Target, the C-terminal domain-containing protein of an RNA polymerase alpha subunit from Chitinophagaceae: MDRYAPDIIHIQRSIAHFDLKKCQALAGWLAGHIQAMEIDKQLYKVSIEQLNLSTRALHVLRYNDIITIGQLLKKAVNWDDIKVLKGAGEKVLNEIKQKVDELRQTQ

Starting antibody Fv: VH: QVQLLESGAVLARPGTSVKISCKASGFTITNYAIHWVKQRPGQGLEWIGGNINSDGKIMYDPKFQGRVTITADTSTSTVFMELSSLRSEDTAVYYCAREFIRFLRYWGQGTLVTVSS VL: DIQMTQSPSSLSASVGDRVTITCKASQDISIFLSWYQQKPEKAPKSLIYYTNRLKDGVPSRFSGSGSGTDYTLTISSLQPEDFATYYCLQGYGYPFTFGGGTKVEIK

The site is mostly helical, running from Ala36 to Leu51 and from Gln98 to Thr106. Antibody residues carry H: or L: and are numbered sequentially along each chain; unprefixed residues are the target's. All structures and binding changes here are computed, not measured. Each trial builds on the incumbent, the best design so far.

## Trial 1

Q: L:Ser30 grazes Gln42. Does L:S30N enhance binding?

A: No, predicted binding is essentially unaltered. Asparagine also just brushes Gln42, suggesting a peripheral position.

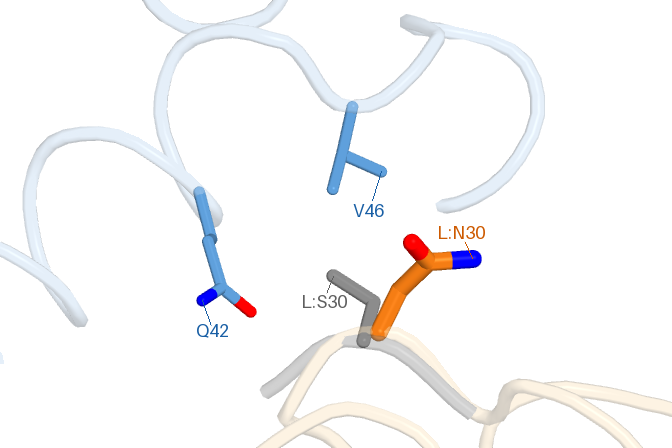
L:S30N near Gln42 and Val46, with the old binder overlaid on the new pose (old side chain gray, new orange, target blue). Here and below, any dashes link polar atoms that lie close in one sampled model; only those that persist from model to model count as bonds in the text.

## Trial 2

Q: Framework L:Tyr49 rests against Thr106 and hydrogen-bonds to its backbone. What's L:Y49F likely to do to binding?

A: Likely nothing. Phenylalanine lacks the hydroxyl and holds no steady contact, so that bond seems dispensable.

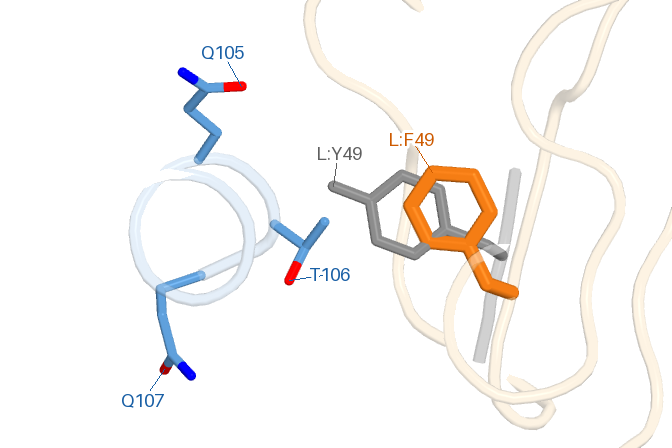
L:Y49F beside Gln105, Thr106 and Gln107.

## Trial 3

Q: L:Asn52 lies against Ile39. Tighter or looser binding after L:N52G?

A: Tighter, as predicted, and this becomes the incumbent. Glycine only skims Gln35 and Ile39, but L:Gly64 gains a backbone hydrogen bond to Gln35 and L:Arg53 reaches Gln107. Removing the side chain may let the helix settle closer.

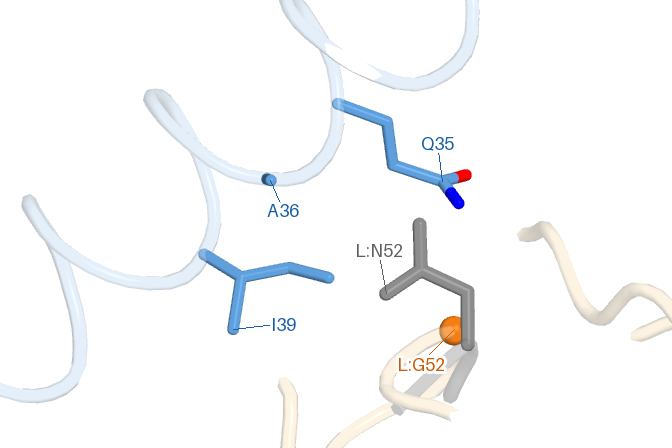
L:N52G facing Gln35, Ala36 and Ile39.

## Trial 4

Q: H:Tyr32 touches Gln98 and Lys99 and hydrogen-bonds to Glu102; H:Asp55 has no steady partner. What does H:Y32M+H:D55E do to the strength of the complex?

A: It strengthens the modelled complex, and both swaps are kept. The pose shifts: H:Met32 has no lasting contact, while H:Glu55 meets Ser54 and hydrogen-bonds to Thr55. Glutamate's longer reach may help, though neither swap is tested alone.

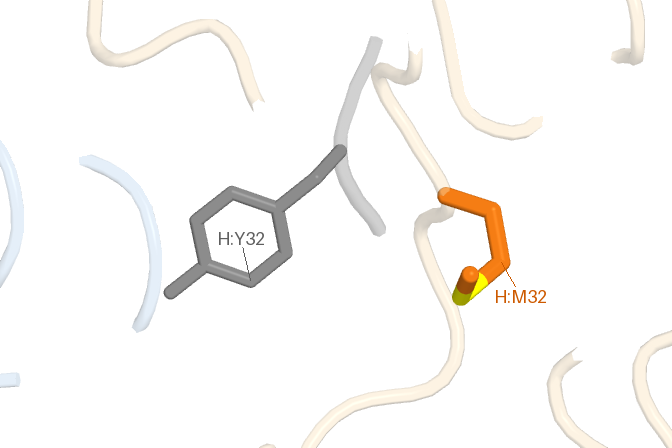
H:Y32M, with the old binder overlaid on the new pose and no target residue near enough to draw.

## Trial 5

Q: L:Tyr49 now leans on Gln105. Does L:Y49H enhance binding?

A: No, computed binding stays about level. Histidine touches Thr106 and bonds to its backbone, while contacts elsewhere come and go. The position appears tolerant of different rings.

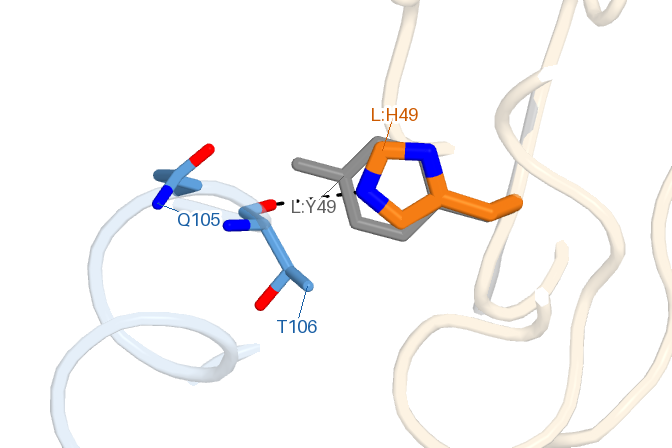
L:Y49H beside Gln105 and Thr106.

## Trial 6

Q: H:Asn53 touches Asn52, H:Glu55 engages Ser54 and Thr55, and H:Arg98 forms a salt bridge with Glu102. What's H:N53D+H:E55R+H:R98H likely to do to binding?

A: Likely nothing. H:Asp53 grazes Asn52 and Leu53, H:Arg55 still touches Ser54 and bonds to Thr55, and H:His98 loses the bridge. Unless the effects cancel, neither that bridge nor the charge at H:55 seems essential.

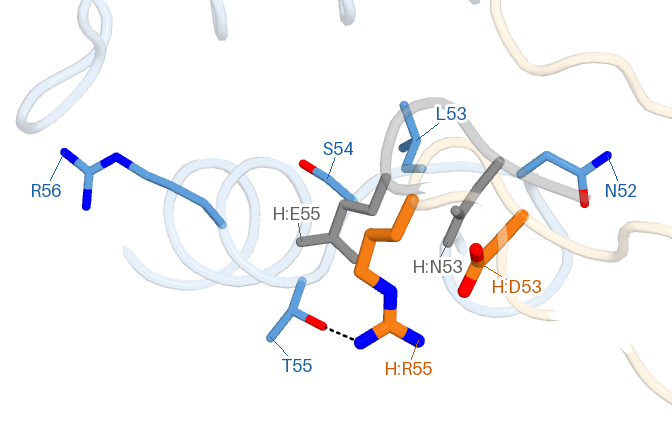
H:E55R+H:N53D along the stretch from Asn52 to Arg56.

## Trial 7

Q: H:Phe100 presses on Glu102, and L:Gly52 skims Gln35 and Ile39. Tighter or looser after H:F100T+L:G52Y?

A: Looser, by prediction. H:Thr100 makes only glancing contact with Glu102 and Thr106, while L:Tyr52 lies against Gln35 and Ile39. Lost hydrophobic bulk at H:100, or added bulk at L:52, could be responsible.

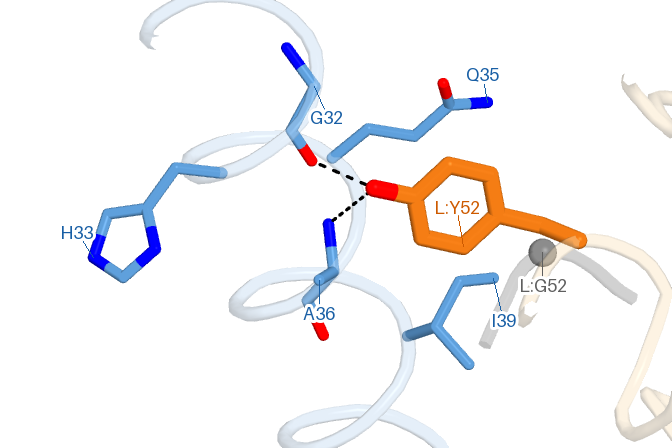
L:G52Y near Gln35, Ala36 and Ile39.

## Trial 8

Q: H:Arg98 pairs with Glu102, H:Ile101 nestles among Leu51, Lys99 and Leu103, and L:Ile31 touches Gln42 and Leu43. What does H:R98S+H:I101L+L:I31F do to the complex?

A: It greatly weakens the predicted complex. In a shifted pose, H:Ser98 has no steady partner, H:Leu101 meets Leu43 and Leu103, and L:Phe31 keeps only Gln42. Disturbed hydrophobic packing is a plausible cause, but no single swap can be blamed.

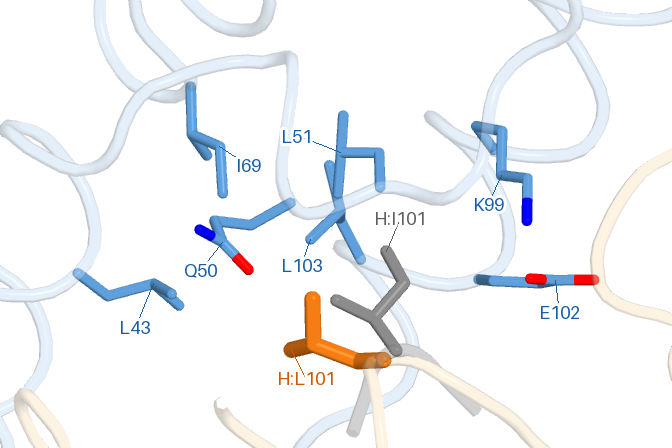
H:I101L among Leu43, Leu51, Lys99 and Leu103.

## Trial 9

Q: H:Ser54 hydrogen-bonds to Glu95, H:Phe100 touches Glu102, and L:Tyr50 covers Leu43. Does H:S54F+H:F100S+L:Y50D enhance binding?

A: No, it sharply reduces predicted binding. The pose is too uncertain to read contacts from. Replacing two interface rings with small polar groups may be costly, as may the bulk at H:54.

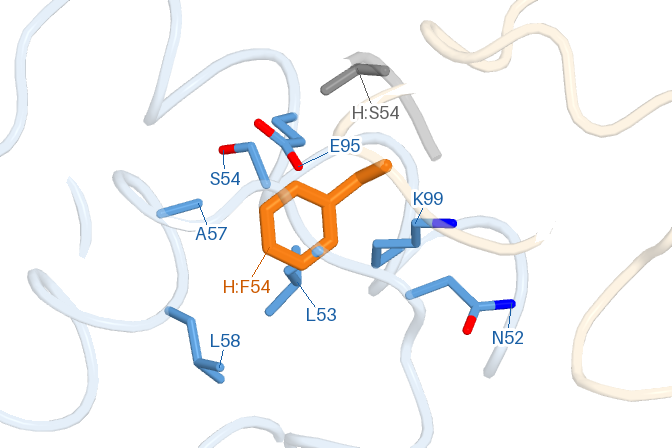
H:S54F near Asn52, Leu53 and Glu95, with the variant overlaid on the earlier pose.

## Trial 10

Q: L:Ile31 sits against Gln42 and Leu43. What's L:I31Y likely to do to binding?

A: Likely diminish it greatly. Tyrosine keeps Gln42 but loses Leu43, as phenylalanine does in trial 8. This lone swap suggests that a compact aliphatic side chain fits the helix better than a large ring.

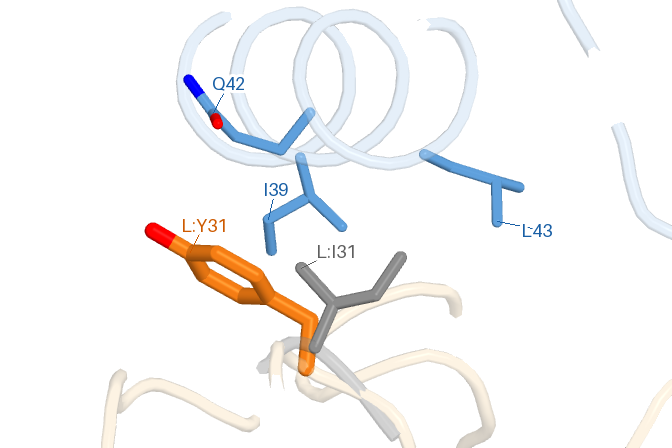
L:I31Y facing Ile39, Gln42 and Leu43.

## Trial 11

Q: H:Ile29 has no steady target contact, while L:Ile31 touches Gln42 and Leu43. Tighter or looser after H:I29H+L:I31S?

A: Much looser, in the prediction, and no reliable pose emerges. Serine may be too small and polar to cover Leu43, though histidine could also unsettle CDR-H1.

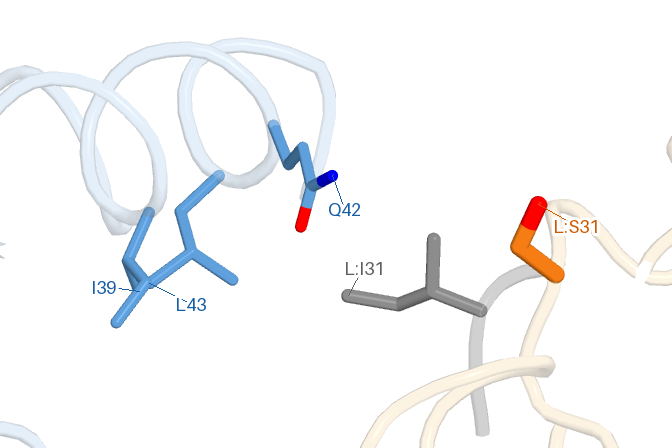
L:I31S beside Ile39, Gln42 and Leu43.

## Trial 12

Q: H:Ile101 contacts Leu51, Lys99 and Leu103. What does H:I101V do to the strength of the complex?

A: Nothing notable is predicted. Valine retains both leucines and adds a backbone hydrogen bond to Glu102. A smaller beta-branched side chain apparently suffices.

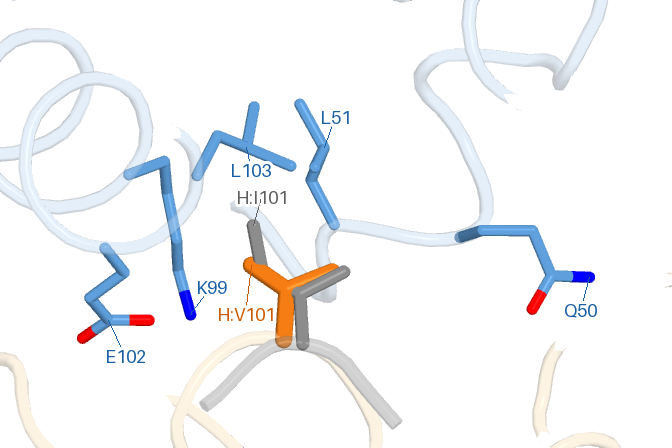
H:I101V among Leu51, Lys99, Glu102 and Leu103.

## Trial 13

Q: H:Ile58 has no steady partner, H:Arg98 bridges to Glu102, and H:Phe100 rests on that same glutamate. Does H:I58T+H:R98Y+H:F100L enhance binding?

A: Yes, it enhances predicted binding, and all three swaps enter the incumbent. H:Thr58 still lacks a partner and H:Tyr98 just brushes Glu102, which gains a hydrogen bond from H:Asn31. H:Leu100 spans Glu102, Gln105 and Thr106. Leucine may fit this helix face better, though the credit cannot be divided.

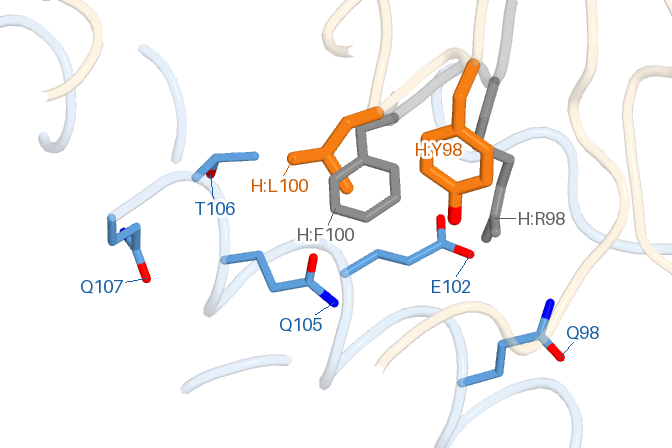
H:F100L+H:R98Y near Glu102, Gln105 and Thr106.

## Trial 14

Q: H:Leu100 covers Glu102, Gln105 and Thr106, and H:Arg102 hydrogen-bonds to Gln50 and Asn52. What's H:L100N+H:R102L likely to do to binding?

A: Likely diminish it. H:Asn100 trades broad packing for a bond to the Glu102 backbone, and H:Leu102 touches Gln50 without hydrogen-bonding. Either loss could explain the drop.

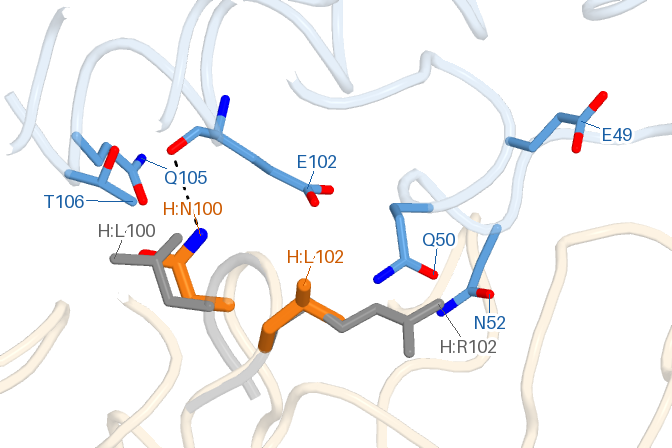
H:L100N+H:R102L near Gln50, Asn52, Glu102 and Thr106.

## Trial 15

Q: H:Thr30 lies against Gln98. Tighter or looser after H:T30S?

A: Neither, really, as modelled. Serine hydrogen-bonds to Gln98 instead, perhaps an even exchange.

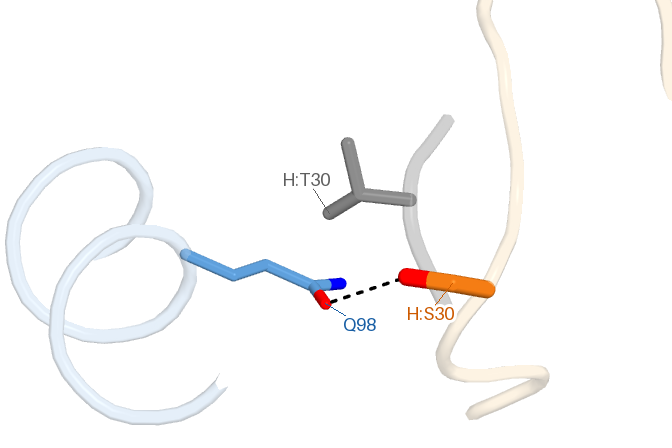
H:T30S beside Gln98, with the old binder overlaid on the new pose.

## The resulting design

The best design, from trial 13, carries L:N52G+H:Y32M+H:D55E+H:I58T+H:R98Y+H:F100L. It is predicted to bind far better than the start, with a confidently modelled interface.

Its sequence: VH: QVQLLESGAVLARPGTSVKISCKASGFTITNMAIHWVKQRPGQGLEWIGGNINSEGKTMYDPKFQGRVTITADTSTSTVFMELSSLRSEDTAVYYCAYELIRFLRYWGQGTLVTVSS VL: DIQMTQSPSSLSASVGDRVTITCKASQDISIFLSWYQQKPEKAPKSLIYYTGRLKDGVPSRFSGSGSGTDYTLTISSLQPEDFATYYCLQGYGYPFTFGGGTKVEIK

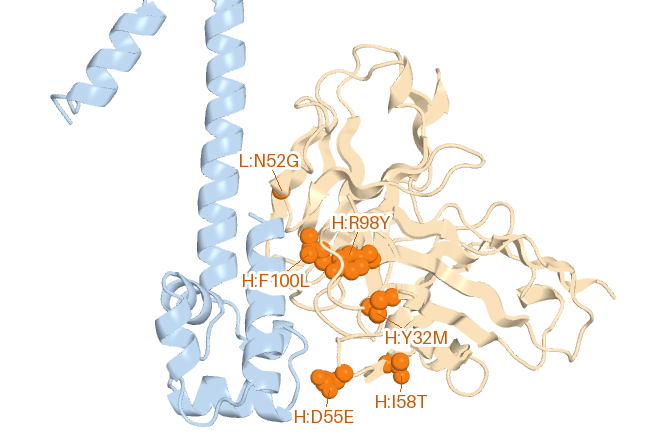
The final complex, target pale blue and binder pale orange, with changed side chains as orange spheres.

## What the target wants

The predictions favor aliphatic side chains against the helices: isoleucine at L:31 for Leu43, isoleucine or valine at H:101 for Leu51 and Leu103, and leucine at H:100 along Glu102, Gln105 and Thr106. They also favor glycine at L:52, facing Gln35 and Ile39.

Around these, the best model has L:Tyr50 covering Ile39 and Leu43, H:Arg102 bonding to Gln50 and Asn52, and L:Arg53 pairing with Asp40, though none is tested alone. L:30, L:49 and H:30 tolerate the swaps tried, and the H:98 salt bridge appears optional.

The clearest thing to avoid is tyrosine at L:31. Phenylalanine or serine there, small polar residues at H:100 and a ring at L:52 also accompany weaker predicted binding, although only in combination with other swaps.